# Mutations in a minibinder against a DUF4326 domain-containing protein

The target is a DUF4326 domain-containing protein from Gammaproteobacteria.

Target sequence: MSVLFLEYSKEFNCFSKFKRKLDFLTKKISISEIIFISDPRGFIRKISEDKQFRIREVNSAEDAEYAIIFRDKRQDIGDFKLPENAKVKVVLLNLTLVVNKDRGDKFDVYIGRGTIWGNPYQIGVDGDRDEVIRKFKYDFDKEFLKPFDNIDKNASSLKGKIIACHCKPYACHGDIIADYINSLDDGE

Starting binder sequence: QMNVKVKRTVTILVLVKKKDADATVTLESNKGKNTATVRVQVKDVYTEEKEEEENRPVVVKVVVKLNLVKGSTLTVRIQLKKGLVVRTFVAQ

Predicted structure:
């Protein structure tokens, strides 16, 4: 029986890094089935398309013989009801995380208005919250925004940082920025 | 009356810095016939970042093996240098 429990942070948006780490960590293990509670980026479903092993969505990791859990050092591991004898590997990532400045949480970089990362679209003038975020995403994806004048430098400055805006609990342009940064494969 | 006991094993994982990984585990039960054993281990993590030894991340793994009277509760308190993790279990 070779049942592997897989878990990863929703902020982890780089499939090529996920696949590389998974392949490395499982190269000496005969895995027949992967179980998971959530697949927030579709990574687990994507690796199953090669038909190399079965996948099964579960409510707990009680059946696991092995577990691989991807987290940033600032995130809780979680409680999955892993068996005592399960061989657990925790893999630390270097993720860019988004917080609301107004909650008092520590942050490294402000990305709101007045910075190169700011959303140039204003709620009430350019649309509602969802519309201004969609407009920001369009400009971001087309590389029209100021950070793209020197994207290598500007993106690297946010890698692994806690970035802050004023938008919580609502979605914000910071999510688009973090998704981009966390999608870049650093080769590690 | 008859006291039916329920066996359960609980694994708790906590990510902390090595310097903060000293853990004191206390158990509180609402019935005197409950028993529990606790094992605490400190495990390394996989990381590409190099940190000073005291600041490197580790996992504190707490395994609690419980033998509880049905209907009773057990509270596990894991006191770390910079935090308290509390879990309460009800025997069903």
């Amino acid at each position: 029986m070779s049942v592997l429990f897989l878990e990863y942070s929703k902020e982890f948006n780089c499939f090529s890094k996920f696949k590389r780490k998974l392949d490395f960590l499982t190269k000496k293990i005969s895995i027949s089935e992967i179980i998971f509670i959530s697949d927030p980026r579709g990574f687990i479903r994507k690796i199953s398309e090669d038909k190399q092993f079965r996948i099964r969505e579960v409510n707990s990791a009680e059946d696991a013989e092995y577990a691989i859990i991807f987290r940033d050092k600032r995130q809780d591991i979680g409680d999955f009801k892993l068996p005592e004898n399960a061989k657990v590997k925790v893999v630390l990532l270097n993720l860019t995380l988004v917080v609301n400045k107004d909650r008092g949480d520590k942050f490294d970089v402000y990305i709101g208005r007045g910075t190169i990362w700011g959303n140039p679209y204003q709620i009430g003038v350019d649309g509602d919250r969802d519309e201004v975020i969609r407009k920001f995403k369009y400009d971001f994806d087309k590389e029209f925004l100021k950070p793209f004048d020197n994207i290598d430098k500007n993106a690297s400055s946010l890698k692994g940082k806690i970035i802050a805006c004023h938008c919580k609990p609502y979605a914000c342009h910071g999510d688009i920025i973090a998704d981009y940064i966390n999608s870049l494969d650093d080769g590690e | 009356q008859m006291n039916v006991k329920v066996k359960r094993t609980v694994t708790i994982l906590v990510l902390v810095k090595k310097k903060d990984a000293d853990a004191t585990v206390t158990l509180e039960s609402n019935k005197g016939k409950n028993t529990a054993t606790v094992r605490v281990q400190v495990k390394d993590v996989y990381t590409e970042e190099k940190e000073e030894e005291e600041n490197r991340p580790v996992v504190v793994k707490v395994v609690v093996k419980l033998n509880l009277v049905k209907g009773s509760t057990l509270t596990v308190r894991i006191q770390l240098k910079k935090g308290l993790v509390v879990r309460t279990f009800v025997a069903q």

Every structure and outcome here is a model's prediction, and none has been measured in an experiment.

1. We begin with two mutations in the binder, Thr9→Arg and Tyr46→Trp. Thr9, on strand 2, only grazes the target's Glu84. Tyr46, in a loop, rests against the target's Leu25, Lys89 and Val91, and its backbone hydrogen-bonds to the backbone of Val90 and Leu92. Predicted binding is far weaker than for the starting design, which remains the best design so far. The variant cannot be placed reliably on the target, so we have no new contacts to read. Tryptophan may be too bulky for this spot, but the arginine could also be responsible.

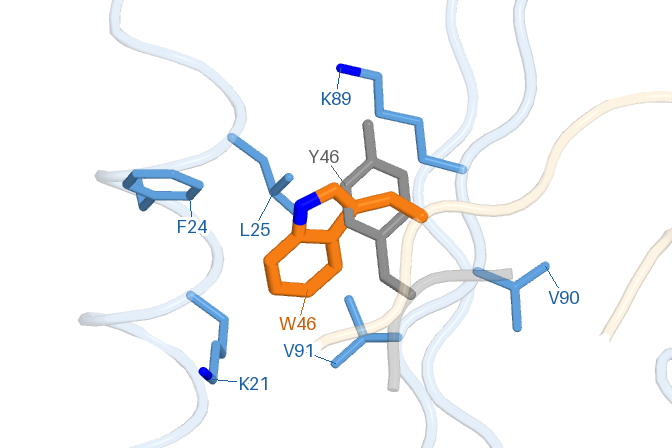
Tyr46→Trp near the target's Leu25, Lys89, Val90 and Val91, with the old side chain in gray, the new one in orange and target residues in blue. Throughout, dashed lines are the polar contacts of just the one model drawn; the text counts only contacts that most of the models share.

2. Next come Thr47→Phe and Lys65→Arg. The binder's loop residue Thr47 touches the target's Leu92, while Lys65, on strand 5, forms a salt bridge with the target's Glu84. The pair makes predicted binding much weaker, and we keep the starting design. No trustworthy complex emerges. Since arginine preserves the charge, the large ring replacing a small threonine is the more natural suspect, though neither mutation is tested alone.

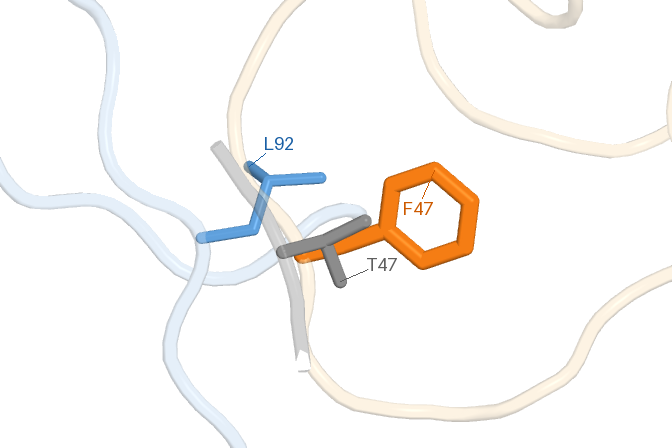
Thr47→Phe beside the target's Leu92, with the variant superimposed on the earlier design's pose.

3. This round trades one positive residue for another in two places, Arg39→Lys and Lys61→Arg. Both old residues reach the target's Glu84, Arg39 from strand 4 through a salt bridge, and Lys61 from strand 5 through a hydrogen bond to its backbone. Predicted binding comes out far weaker, and neither mutation is kept. The binder's position is too uncertain for contacts to explain why. Lysine and arginine differ in reach and hydrogen-bonding geometry, so preserving charge need not preserve fit.

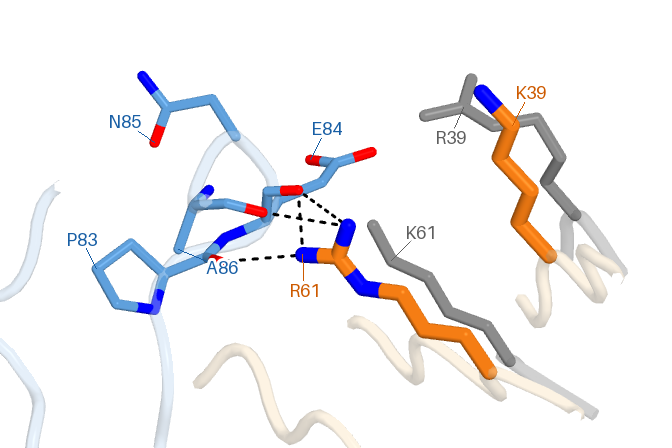
Lys61→Arg and Arg39→Lys with the target's Pro83, Glu84, Asn85 and Ala86.

4. Now take Leu15→Phe, on strand 2. The leucine nestles among the target's Lys73, Ile77 and Leu92. With phenylalanine, predicted binding is weaker, so leucine stays. The model offers no dependable arrangement of the two proteins. Both side chains are hydrophobic, which suggests a problem of shape: a rigid, flat ring may not fit where a smaller, branched side chain does.

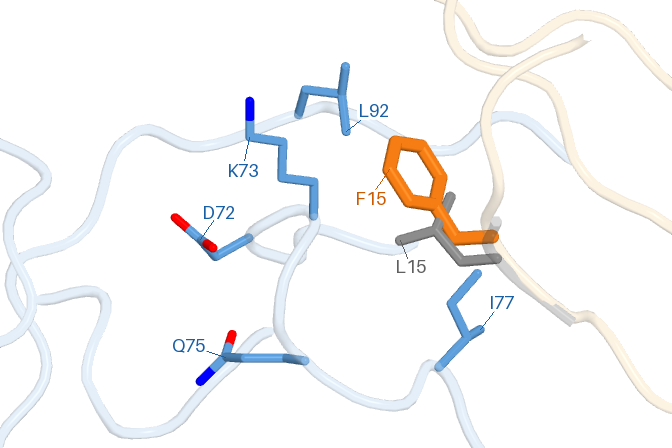
Leu15→Phe among the target's Lys73, Ile77 and Leu92.

5. Val59→Glu changes a strand 5 residue that lies against the target's Ile77 and Val90. The result is far weaker predicted binding, and the mutation is dropped. We have no credible bound structure to inspect, but the chemistry suggests a reason. A carboxylate pressed against hydrophobic side chains would give up its surrounding water and get no polar partner in return.

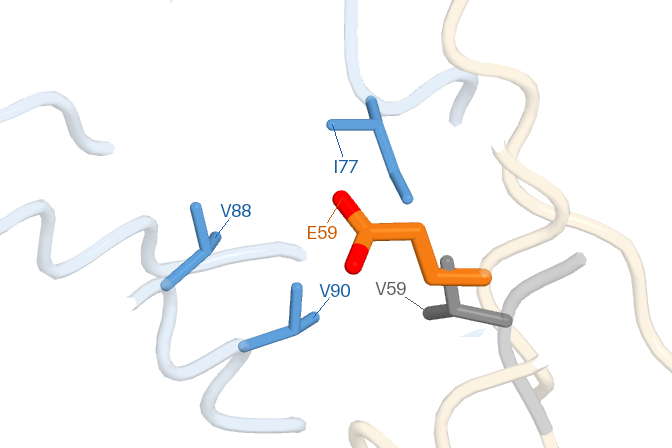
Val59→Glu near the target's Ile77, Val88 and Val90, with the variant superimposed on the earlier design's pose.

6. Here Tyr46→Lys is paired with Lys61→Arg. Recall that the tyrosine contacts the target's Leu25, Lys89 and Val91, and the lysine bonds to the backbone of the target's Glu84. Predicted binding is weaker, leaving the starting design as the best design so far. Again the placement is uncertain. A charge at position 46 plausibly suits the nonpolar neighbors poorly, but Lys61→Arg was also present in round 3 and may share the blame.

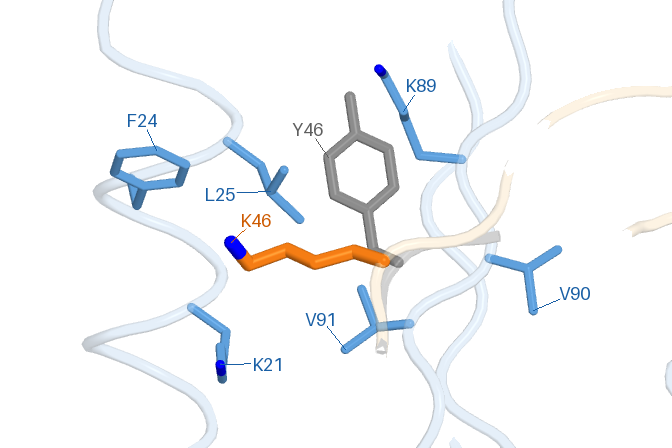
Tyr46→Lys with the target's Lys21, Leu25, Lys89 and Val91.

7. The mutations in this round are Leu13→Val and Glu49→Trp. Leu13, on strand 2, touches the target's Ile77, and the loop residue Glu49 makes a salt bridge with the target's Lys73. Predicted binding is about the same, and the pair is not carried forward. The binder does shift, however. Its Val13 and Thr11 now meet the target's Glu84, and its Trp49 lies on the target's Leu92, which the binder's Leu15 and Val45 no longer touch. The gains and losses appear to balance.

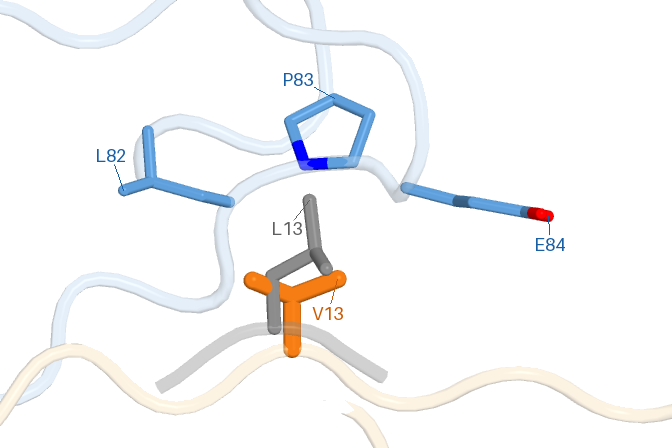
Leu13→Val near the target's Leu82, Pro83 and Glu84, with the old binder superimposed on the new pose.

8. Val45→Met alters the binder's loop where it sits against the target's Val90 and Leu92. This single mutation leaves predicted binding much weaker, so we retain valine. The model cannot settle on a binding mode. Valine is compact and favors an extended backbone, so it may both fit this surface and hold the binder's neighboring Tyr46 in line with the target strand. A long, flexible methionine might do neither.

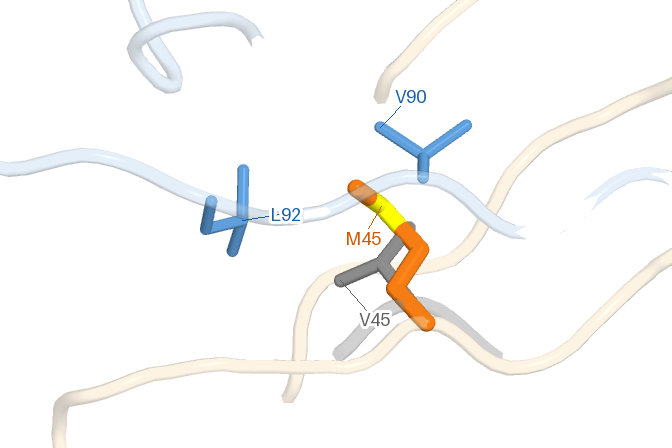
Val45→Met beside the target's Val90 and Leu92.

9. We return to strand 2 with Leu13→Met, replacing the leucine that contacts the target's Ile77. Predicted binding turns out weaker, and the starting design still stands. The binder adopts a different pose, with Met13 against the target's Glu84. Valine ended up there too in round 7, so leucine's shape may help keep this strand near Ile77. The contacts do not explain why that variant held level and this one does not.

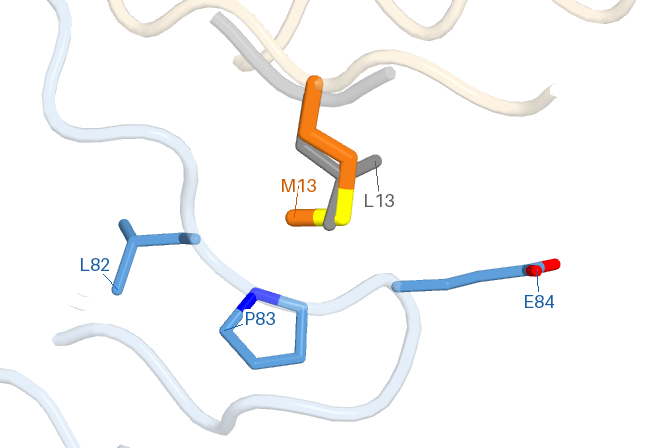
Leu13→Met near the target's Leu82, Pro83 and Glu84, with the old binder superimposed on the new pose.

10. Lys43→Leu falls on strand 4, where the lysine has no consistent contact with the target. Predicted binding is far stronger, and this becomes the best design so far. Leu43 packs against the target's Val88. Farther away, the binder's Thr11 and Leu13 gain backbone-to-backbone hydrogen bonds with the target's Phe80 and Gly78, respectively, and its Ile12 meets the target's Asp79. In exchange, the binder's Val59 leaves the target's Ile77, and its Lys61 loses the bond to Glu84. Replacing a charge beside Val88 with a hydrophobic side chain probably lets the binder sit close enough for strand 2 to pair with the target's loop.

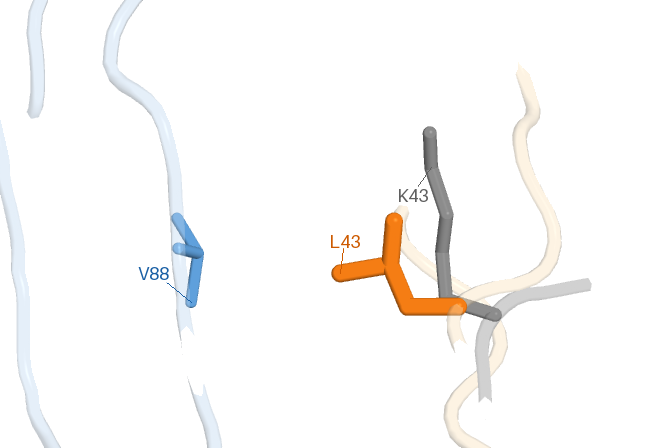
Lys43→Leu beside the target's Val88.

11. With Leu43 in place, the next mutations are Tyr46→Lys and Arg87→Pro. Tyr46 still contacts the target's Leu25, Lys89 and Val91, and Arg87, on strand 7, forms a salt bridge with the target's Asp79. Against the best design so far, predicted binding is far weaker, and both are discarded. Lys46 keeps the backbone hydrogen bonds and the Val91 contact but loses Leu25 and Lys89. Pro87 makes no lasting contact, and the binder's Thr11 loses its backbone pairing with the target's Phe80. Reduced packing, the missing salt bridge and proline's tendency to disrupt strands could all contribute.

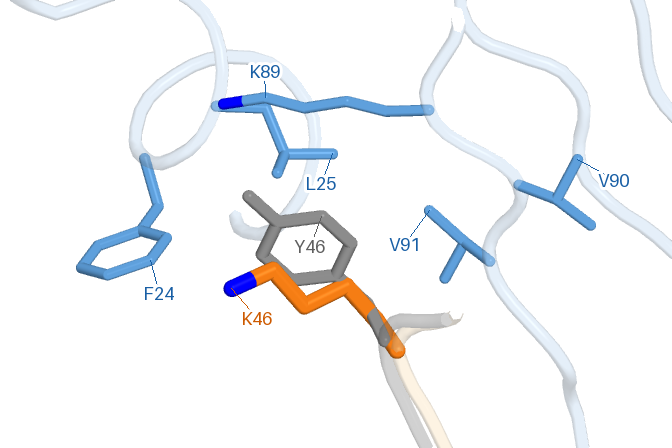
Tyr46→Lys with the target's Phe24, Leu25, Lys89, Val90 and Val91.

12. Now consider Arg8→Gln with Glu48→Asp. Arg8, on strand 2, touches the target's Lys81, putting positive charges side by side. Glu48, in the loop, now makes a salt bridge with the target's Lys17 while lying near its negative Asp186 and Glu188. Together they give stronger predicted binding, and both join Leu43 in the best design so far. Gln8 still touches Lys81 and hydrogen-bonds to the target's Glu62, while the binder's Met2 and Asn3 also engage Lys81. Asp48 bridges to the target's Lys21 as well as Lys17, although the acidic neighbors remain. Either relief of repulsion at position 8 or the added salt bridge could account for the gain.

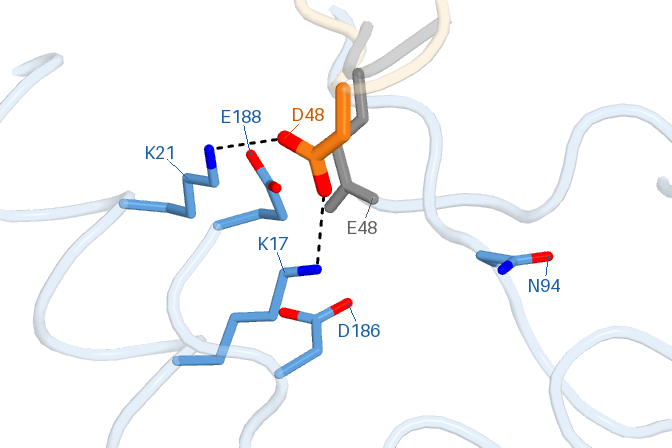
Glu48→Asp among the target's Lys17, Lys21, Asp186 and Glu188.

13. Val59→Phe and Lys61→Leu both lie on strand 5. At this stage Val59 touches the target's Val90, and Lys61 hydrogen-bonds to the backbone of the target's Ala86. Predicted binding is weaker for this pair, so it is set aside. Phe59 spreads across the target's Ile77, Val90 and Leu92, and Leu61 reaches its Val88. Yet the binder's Leu13 loses both Val88 and its backbone bond to the target's Gly78, and the binder's Leu15 loses Ile77. The new packing on strand 5 seems to come at the expense of strand 2.

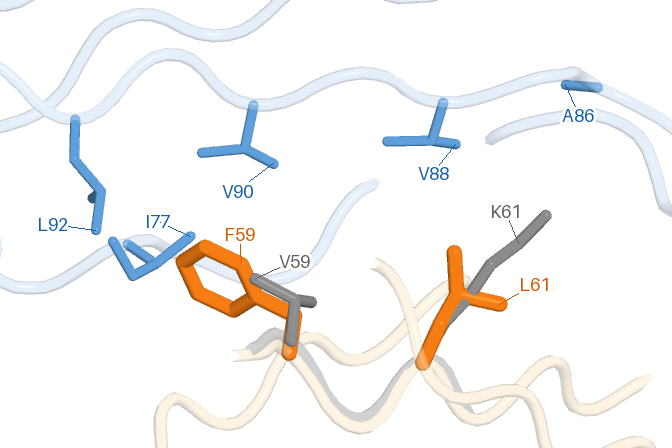
Val59→Phe and Lys61→Leu with the target's Ile77, Ala86, Val88, Val90 and Leu92.

14. Tyr46→Phe removes just the hydroxyl from the ring that meets the target's Leu25, Lys89 and Val91. Predicted binding is essentially unchanged, and tyrosine stays. Phe46 loses Lys89 but preserves the packing against Leu25 and Val91, along with the backbone hydrogen bonds. The hydroxyl and the Lys89 contact therefore look dispensable.

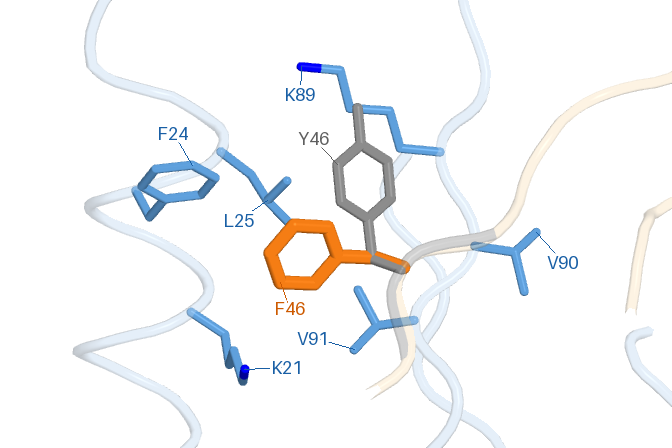
Tyr46→Phe near the target's Leu25, Lys89, Val90 and Val91.

15. This round combines Gln8→Glu and Arg39→Lys. Gln8 bonds to the target's Glu62 and touches its Lys81, while Arg39 holds the target's Glu84 by both side chain and backbone. We see little change in predicted binding, and neither is adopted. Glu8 gains a salt bridge with Lys81 but sits near the like charge of Glu62, effects that may cancel. Lys39 keeps the salt bridge without the backbone bond. Its tolerance here points toward Lys61→Arg as the problem in round 3, though the surrounding design has since changed.

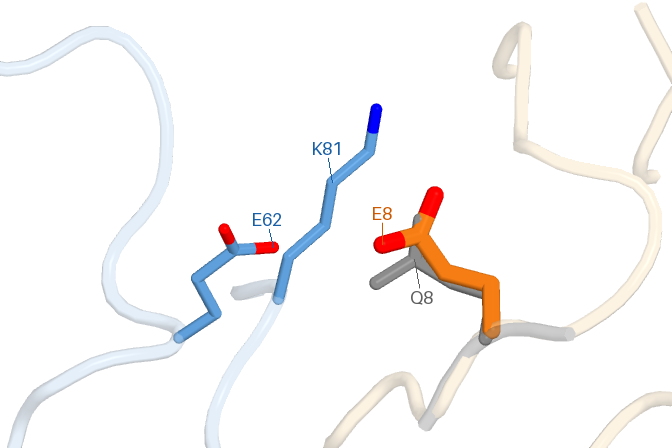
Gln8→Glu with the target's Glu62 and Lys81.

16. Back in the loop, we have Tyr46→Leu and Asp48→Trp. The tyrosine lies against the target's Leu25, Lys89 and Val91, and the aspartate pairs with the target's Lys17 and Lys21. Predicted binding holds roughly level, so the best design so far is unchanged. Leu46 retains Leu25, Val91 and the backbone hydrogen bonds, suggesting that a ring is not essential. Trp48 gives up the salt bridges, contacts the target's Leu93, Asn94 and Glu188, and hydrogen-bonds to the backbone of Leu93. Those contacts, with less charge repulsion, may make up the difference.

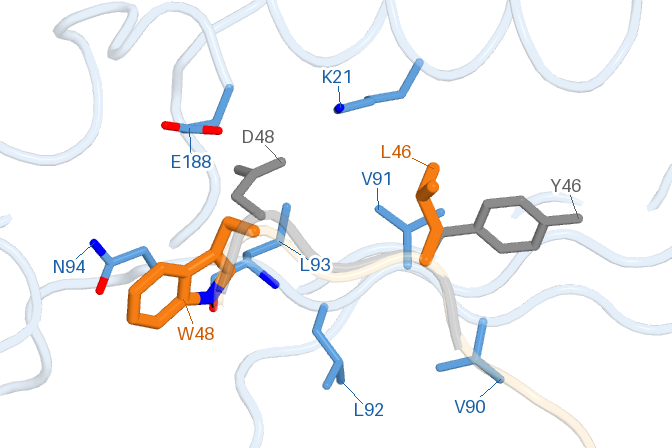
Tyr46→Leu and Asp48→Trp near the target's Lys21, Val91, Leu93, Asn94 and Glu188.

17. Lys5→Arg changes a loop residue near the binder's amino terminus that forms a salt bridge with the target's Glu62. There is no appreciable change in predicted binding, and lysine is kept. Arginine makes the same salt bridge, so either positive side chain seems to serve.

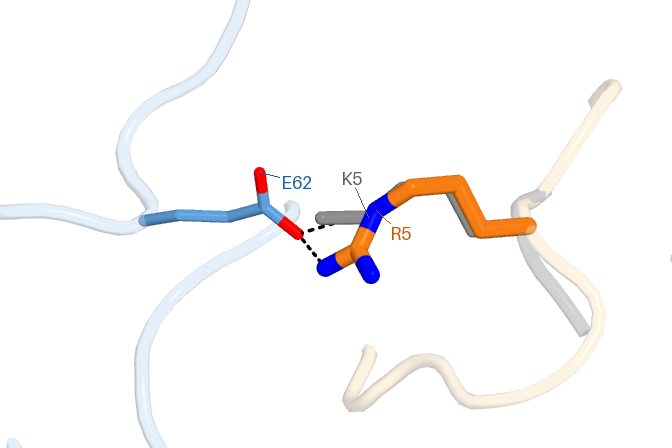
Lys5→Arg beside the target's Glu62.

18. Thr9→Met replaces a strand 2 residue that now rests on the target's Glu84. Predicted binding stays about where it was, and so we keep threonine. Methionine touches Glu84 as well, while the binder's Arg39 loses its packing there and its Lys65 loses the salt bridge. The contacts around Glu84 can apparently vary somewhat at little cost.

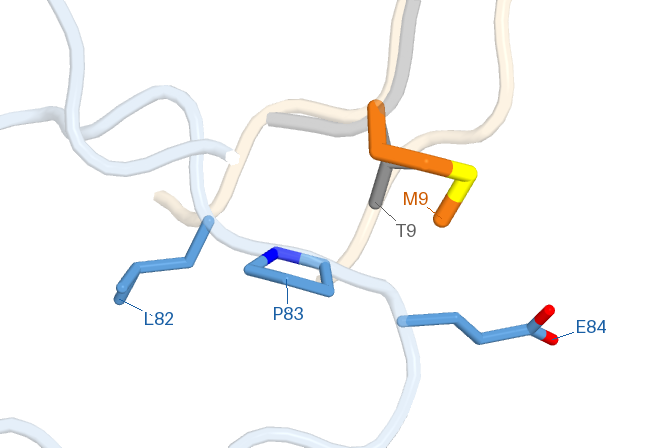
Thr9→Met near the target's Leu82, Pro83 and Glu84.

The best design of the series is the one from round 12, carrying Arg8→Gln, Lys43→Leu and Glu48→Asp. Its predicted binding is far stronger than that of the starting design, and its interface is modelled with confidence.

Final binder sequence: QMNVKVKQTVTILVLVKKKDADATVTLESNKGKNTATVRVQVLDVYTDEKEEEENRPVVVKVVVKLNLVKGSTLTVRIQLKKGLVVRTFVAQ

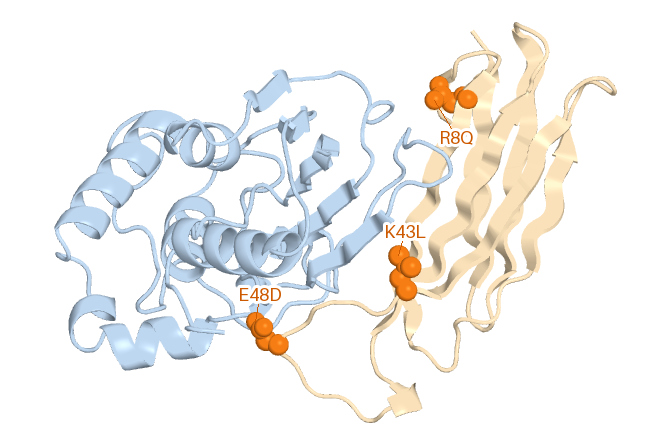
The whole final complex, with the target in pale blue, the binder in pale orange and the side chains that differ from the start as orange spheres.

So what does this target want from a binder? The predictions favor modestly sized hydrophobic side chains over the target's Ile77, Val88, Val90 and Leu92: leucine at binder positions 13, 15 and 43, and valine at 45 and 59. Leu43 is the one improvement shown by a single mutation. Backbone pairing accompanies this packing, joining the binder's Thr11 and Leu13 to the target's Phe80 and Gly78, and binder position 46 to the target's Val90 and Leu92. At 46, tyrosine or phenylalanine covers the target's Leu25 and Val91, and leucine appears to serve too, though it was seen only alongside another mutation.

Around the edge, the predictions allow more variety. The favored design has positive residues at binder position 5 for the target's Glu62, at 39 and 65 for its Glu84, and at 87 for its Asp79. Glutamine at 8 and aspartate at 48 are favored as a pair over arginine and glutamate, though other residues there fare similarly.

The predictions argue against charge in the hydrophobic center, such as lysine at 43 or glutamate at 59, and against longer or bulkier replacements, such as methionine at 13 or 45 and phenylalanine at 15. On the less certain evidence of paired mutations, they also disfavor tryptophan or lysine at 46, phenylalanine at 47 or 59, arginine or leucine at 61, and proline at 87. Overall, they favor hydrophobic contact that leaves the backbone pairing intact.